The target was a phasin domain-containing protein from Rhizobiaceae.

Target sequence, possibly a single domain of the protein: MINLDEANKKGKEAMDAMLKNYSEVAKGFQTIATEASEYSKKSFEDVSAFMEALSGAKSIETAFELQSNFMKSSYERFVAEATKMSEMYADLGKTVYKPYEAPVAKATGMSTAA

Starting binder: SNEERAKVLFILQGIVDWLSIVVEKKKGSMSRRKLRRFQSLIHEGNIVLAEAGPDAEEEASRIIEEIKRVLQN

Backbone model:
Amino acid sequence: MINLDEANKKGKEAMDAMLKNYSEVAKGFQTIATEASEYSKKSFEDVSAFMEALSGAKSIETAFELQSNFMKSSYERFVAEATKMSEMYADLGKTVYKPYEAPVAKATGMSTAA
Amino acid sequence: SNEERAKVLFILQGIVDWLSIVVEKKKGSMSRRKLRRFQSLIHEGNIVLAEAGPDAEEEASRIIEEIKRVLQN
């Protein structure tokens, strides 16, 4: 006797696992997009502040220090962002190519203590 | 280290670009000696940036410091 209920249940469990993995990948992409947006906003703010400070500089020595400091901080921000993005892409890659079927907790409601 | 080298070259690029603008705007009010010194430092900086040889970090640091000294005098 073929148990169609058992086959349908296993098919649904497989589909749910696939949808969960897709959702995790989609969240990973969203996290990367959010980080890129925040970096762009911070970069715009830093450039705006630098340009305002430079326009108010009263000596070429002050302008030199502003330019030098801005390049230093911009480099440091860029490297930190590149490192963070690399880690987020690596994490996303692990999610996409995870060699395991996540352990889906099988229904074990028979063990309810009451 | 490779990270410090890249950082110094990035700073040099910014300083050379900025100095090029400053020199163009102020060449009429700058002494010919100072103008020639800045133009020479810009040229040297661009060579270091283009070649990025094994001594690039030390050369870039020297050029940045020399630009600062010329600006102060």

All structures and binding outcomes described here were predicted by computer, not measured.

## Round 1: K7->M/I15->D/L71->W

With the binder swaps K7->M/I15->D/L71->W, predicted affinity was far lower than for the starting design, which remained the incumbent. In the binder's first helix, K7 had rested on target Y75 and formed a salt bridge with target E76, while I15 had packed against target F64, Q67 and S68. L71, in the third helix, had touched target I60 and F64. The variant had no reliable bound structure. Burying a charged aspartate beside F64 was a plausible cost, but the three swaps could not be separated.

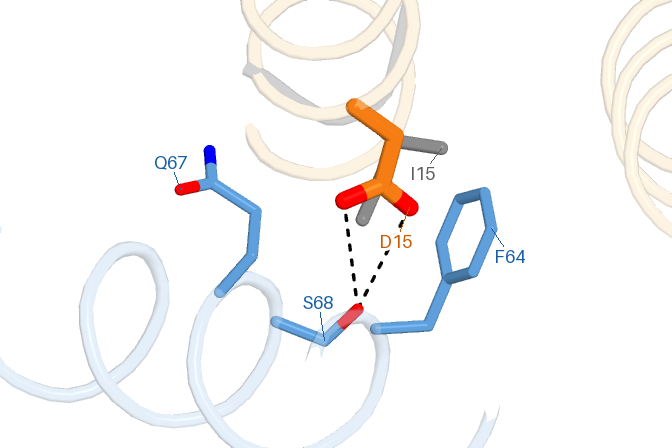
The I15->D swap beside target F64, Q67 and S68, with the old side chain in gray, the new one in orange and target residues in blue. In every panel, a dashed line is a polar contact in that particular model; a bond that most other predictions lack is treated as absent in the text.

## Round 2: E3->L/A6->P/I64->L

E3->L/A6->P/I64->L came out far behind in the prediction. The backbone of binder E3 had hydrogen-bonded to target Y75, A6 had lain against the same tyrosine, and binder I64 had only grazed target F64. Proline lacks the amide hydrogen that helices use for bonding and may have distorted the first helix, although no dependable model of the complex confirmed this.

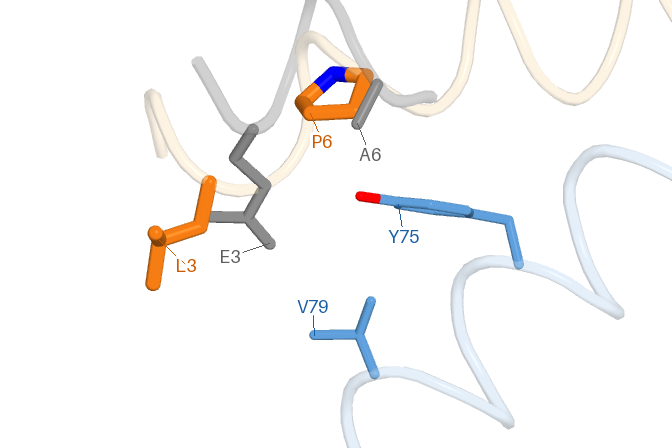
E3->L/A6->P overlaid on the incumbent's pose, near target Y75 and V79.

## Round 3: K7->L

The single swap K7->L gave much lower predicted affinity. Lysine had offered a flexible hydrocarbon stem to target Y75 and a positive tip to target E76. Leucine is branched and uncharged, so it could not preserve the salt bridge. With the variant's placement uncertain, it was unclear whether charge, shape or the loss of a polar tip mattered most.

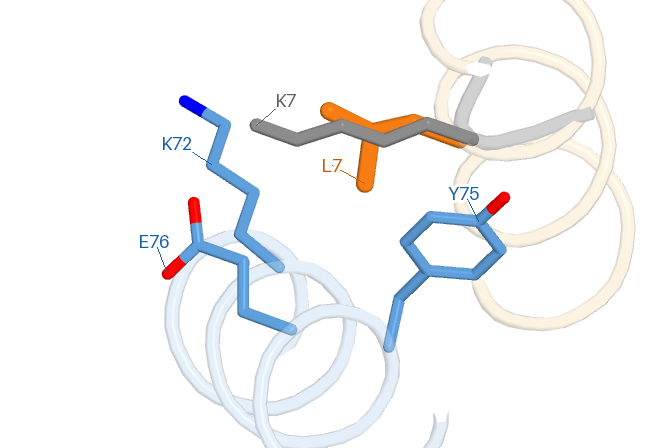
K7->L overlaid on the incumbent's pose, with target K72, Y75 and E76.

## Round 4: K7->A/I11->V/W18->T

Predicted affinity was far lower for K7->A/I11->V/W18->T. All three swaps shortened contact residues on the binder's first helix. Besides K7 at target Y75 and E76, I11 had met target M71 and K72, and W18 had spread across target I60, A63, F64 and Q67. No convincing complex emerged, perhaps because so much packing surface was removed at once.

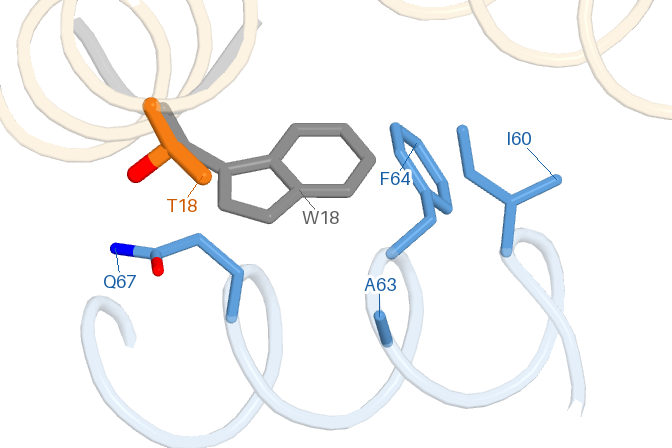
W18->T superimposed on the incumbent's pose, among target I60, A63, F64 and Q67.

## Round 5: K7->R/F10->V/K68->L

The prediction put K7->R/F10->V/K68->L far behind the incumbent. Arginine kept a positive charge available to target E76, but valine offered much less reach than binder F10, which had contacted target M71, S74 and Y75. Binder K68 had lain along target F64 and paired with target E65, a salt bridge that leucine cannot form. Any of these changes could have contributed.

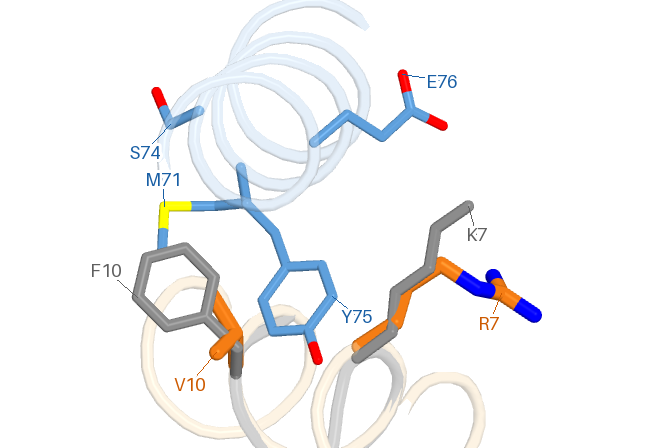
K7->R/F10->V laid onto the incumbent's pose, with target M71, S74, Y75 and E76.

## Round 6: I67->L

On its own, I67->L lowered predicted affinity sharply. I67, in the binder's third helix, had packed against target F64. Leucine has the same size and similar hydrophobicity but branches one carbon farther from the backbone. The result suggested that exact shape mattered here, either against F64 or within the binder, though the leucine's own contacts could not be established.

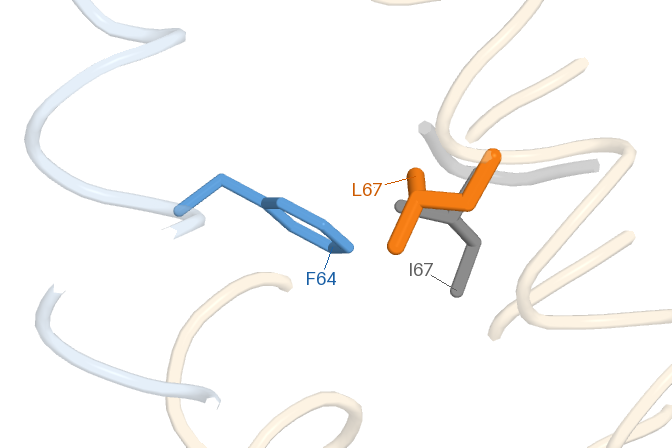
I67->L overlaid on the incumbent's pose, next to target F64.

## Round 7: F10->W

F10->W came out ahead in the prediction and became the incumbent. Like the phenylalanine before it, binder W10 packed against target M71, S74 and Y75. Its larger ring system also reached target F78, and it formed hydrogen bonds with S74 and the backbone of M71. Tryptophan combines a broad aromatic face with an NH donor that phenylalanine lacks, which probably suited this mostly nonpolar patch and its nearby oxygen atoms.

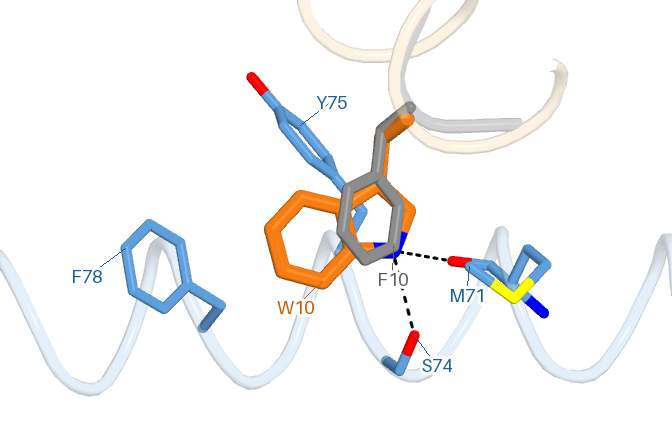
F10->W among target M71, S74, Y75 and F78.

## Round 8: K25->R

Adding K25->R to the new incumbent left predicted affinity about the same, and the swap was not kept. Neither lysine nor arginine made a persistent target contact from this position in the binder's first helix. An exchange of two long, positive side chains away from the contact surface would be expected to matter little.

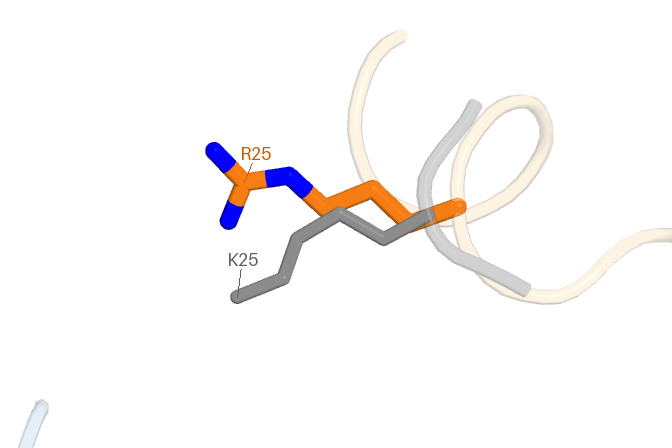
K25->R, with no target residue near enough to be drawn.

## Round 9: G14->A

With G14->A, the design fell far behind in the prediction. Binder G14, between W10 and W18 on the first helix, had only brushed target Q67 and M71. The alanine variant could not be placed reliably. One reading was that glycine's lack of a side chain let the helices approach closely, leaving no room for even a methyl group.

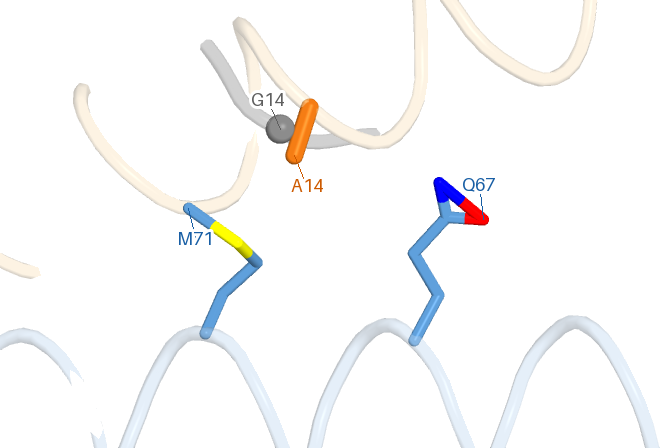
G14->A opposite target Q67 and M71.

## Round 10: A6->S/W10->F/W18->Y

A6->S/W10->F/W18->Y had much lower predicted affinity than the incumbent. Restoring phenylalanine reversed the swap that had brought hydrogen bonds to target M71 and S74 and contact with target F78, which probably explained part of the loss. Serine also made the binder more polar beside target Y75, and tyrosine offered a smaller ring to target I60, A63, F64 and Q67. Their separate effects were unknown.

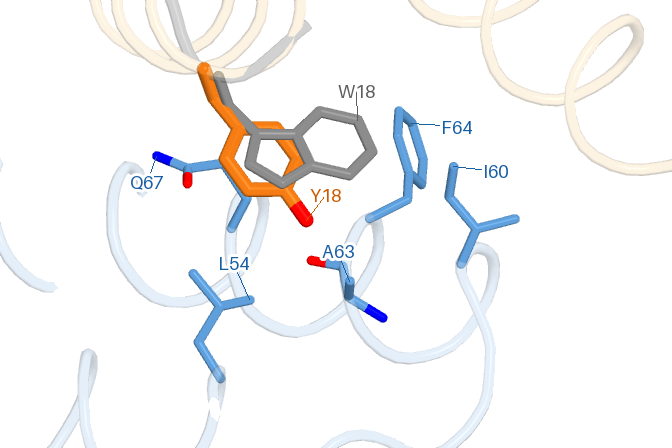
W18->Y superimposed on the incumbent's pose, with target L54, I60, A63, F64 and Q67.

## Round 11: A6->W

The prediction placed A6->W roughly level with the incumbent, so alanine stayed. Both side chains rested on target Y75, and the much larger tryptophan found no additional partner. Binder position 6 apparently lay at an open edge of the interface, where bulk could be accommodated without benefit.

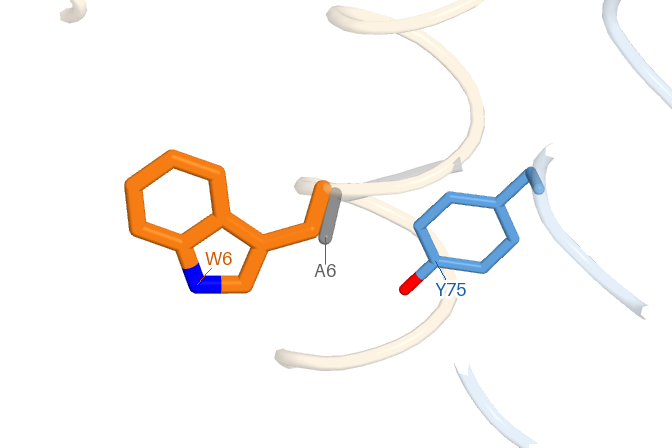
A6->W beside target Y75.

## Round 12: K7->E

Predicted affinity hardly changed with K7->E, and lysine was retained. In the incumbent, binder K7 touched target K72 and Y75 and paired with target E76. Glutamate kept only the Y75 packing and brought a like charge close to E76, while binder W10 lost its packing against target S74. The salt bridge therefore seemed dispensable, at least with W10 present. The contacts did not explain why leucine had fared so much worse in the starting design.

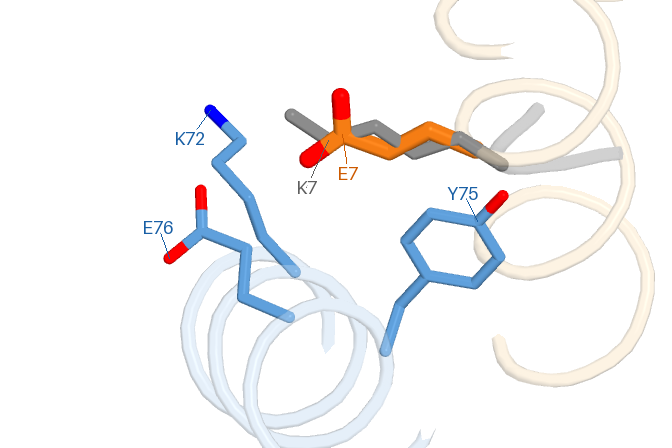
K7->E with target K72, Y75 and E76.

## Round 13: K25->R/E57->Q/L71->S

For K25->R/E57->Q/L71->S, predicted affinity was higher, and all three swaps joined W10 in the new incumbent. Binder positions 25 and 57 had no lasting target contact before or after. L71 had touched target I60 and F64, whereas serine touched only I60. Elsewhere, binder F38 gained contact with target I60 and binder Q72 with target E61, while binder I15 lost target Q67.

The smaller serine may have let this end of the binder settle differently. K25->R had been neutral alone, but removing the charge of E57 could also have helped, so no single swap could be credited.

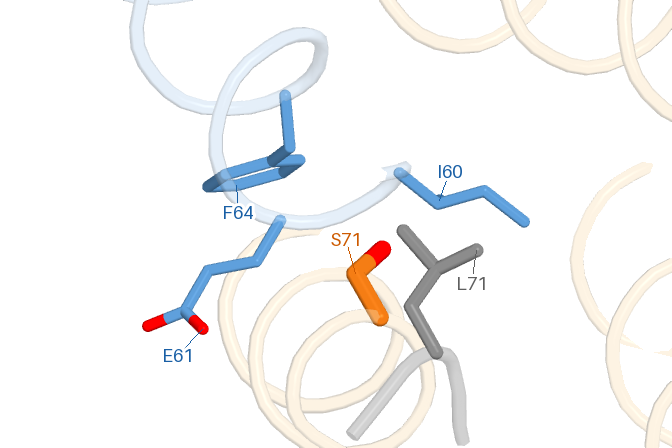
L71->S near target I60, E61 and F64.

## Round 14: E3->L/I67->V/K68->L

Against this incumbent, E3->L/I67->V/K68->L came out far behind in the prediction. Binder I67 and K68 had both pressed on target F64. Valine trimmed the first, and leucine removed the charge that paired the second with target E65. E3, whose backbone had bonded to target Y75, changed too. Poorer packing around F64 would fit round 6, but there was no trustworthy structure in which to check it.

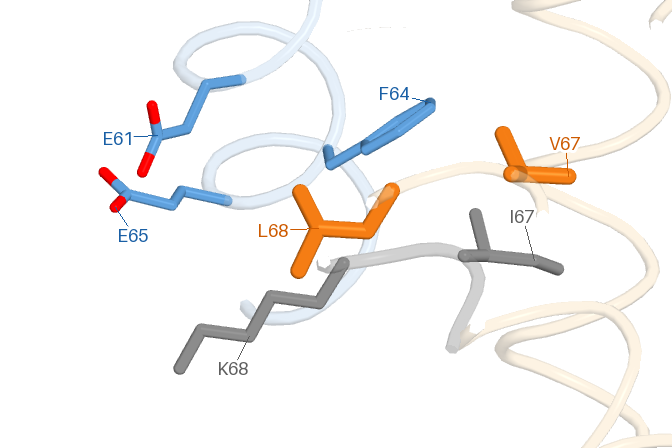
I67->V/K68->L beside target E61, F64 and E65.

## Round 15: E3->Q

E3->Q alone made predicted affinity far lower. Glutamine is nearly the same shape as glutamate but carries no charge. Because binder E3 had bonded to target Y75 through its backbone, which glutamine shares, the contacts did not explain the loss. A negative charge near the start of a helix often stabilizes it, and that may have been the role of E3.

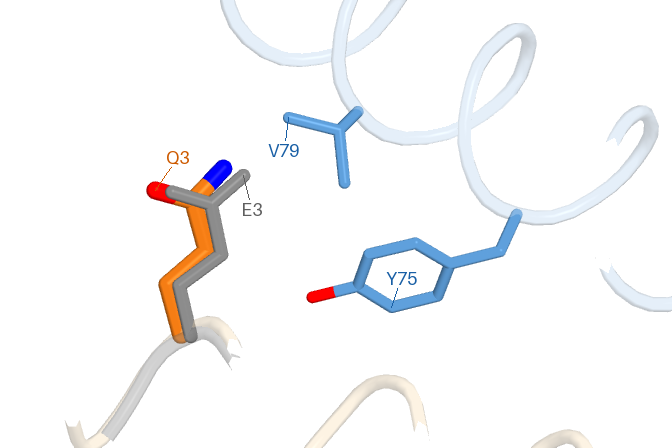
E3->Q laid onto the incumbent's pose, near target Y75 and V79.

## Round 16: W10->V/G14->Y/S71->K

The variant W10->V/G14->Y/S71->K ended up far behind in the prediction. Valine lacked the ring and donor with which binder W10 had engaged target M71, S74, Y75 and F78. Tyrosine added bulk where even alanine had been poorly tolerated, and lysine replaced the small serine beside hydrophobic target I60 with a long, charged chain. Each was a possible liability, and the bound arrangement remained uncertain.

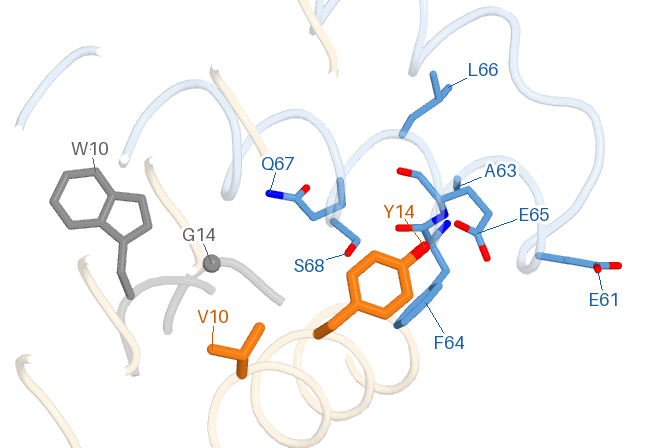
W10->V/G14->Y overlaid on the incumbent's pose, with target residues including A63, F64, Q67 and S68.

## Round 17: F38->I/I64->L/K68->Q

Much lower predicted affinity followed F38->I/I64->L/K68->Q. F38, in the binder's second helix, had leaned on target I60. Binder I64 had skimmed target F64, while K68 had packed against it and paired with target E65. Losing the aromatic ring or the salt bridge could have mattered, as could altered packing among the binder's own helices. This round did not distinguish them.

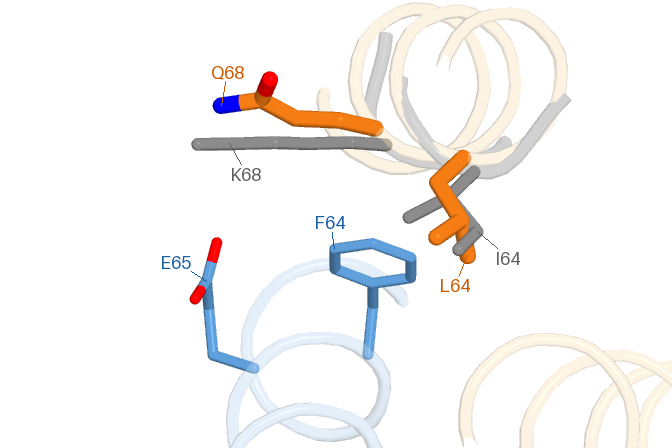
I64->L/K68->Q superimposed on the incumbent's pose, with target F64 and E65.

## Round 18: K7->R/I15->Y/Q72->K

In the prediction, K7->R/I15->Y/Q72->K trailed far behind the incumbent. Binder I15 had fitted against target F64 and S68, where a tyrosine may have been too large. Arginine preserved the charge near target E76, and lysine might have complemented target E61, which binder Q72 had touched. Without a well-defined complex, however, neither could be ruled out as a cause.

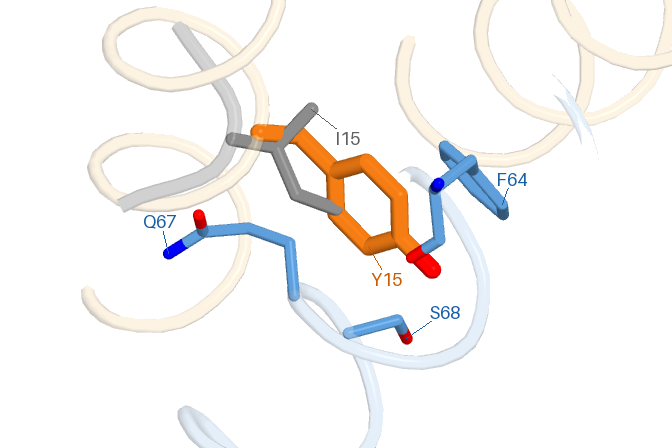
I15->Y laid onto the incumbent's pose, beside target F64, Q67 and S68.

## What the predictions favored

The best design was the incumbent from round 13. It carried F10->W/K25->R/E57->Q/L71->S, and its predicted affinity was far higher than that of the starting design.

Final binder: SNEERAKVLWILQGIVDWLSIVVERKKGSMSRRKLRRFQSLIHEGNIVLAEAGPDAQEEASRIIEEIKRVSQN

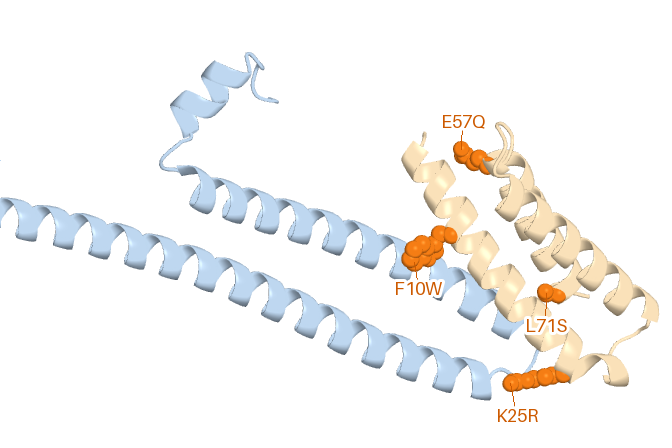
The whole final complex, with the target in pale blue, the binder in pale orange and side chains that differ from the start as orange spheres.

The predictions favored a binder that closely followed the target's largely hydrophobic helical surface from I60 and F64 through M71 to Y75 and F78. The clearest preference was for tryptophan at binder position 10, supplying both aromatic packing and hydrogen bonds. Along the same helix, glycine was strongly preferred to alanine at 14, and glutamate to glutamine at 3. Aliphatic I11 and I15 and the broad ring of W18 completed this face, although they were only ever changed alongside other residues.

Around target I60 and F64, the favored binder had an aromatic F38, a closely fitting isoleucine at 67 and a lysine at 68 within reach of target E65. A small serine at 71 was favored as part of a combination. There was latitude for tryptophan at 6, arginine at 25 and, with W10 present, either lysine or glutamate at 7.

The single swaps to avoid, according to the predictions, were K7->L, G14->A, I67->L and E3->Q, three of which would usually pass as conservative. Combinations that put proline in the first helix, placed a charge or a large ring at 15, shrank either tryptophan or removed the charge at 68 were also strongly disfavored.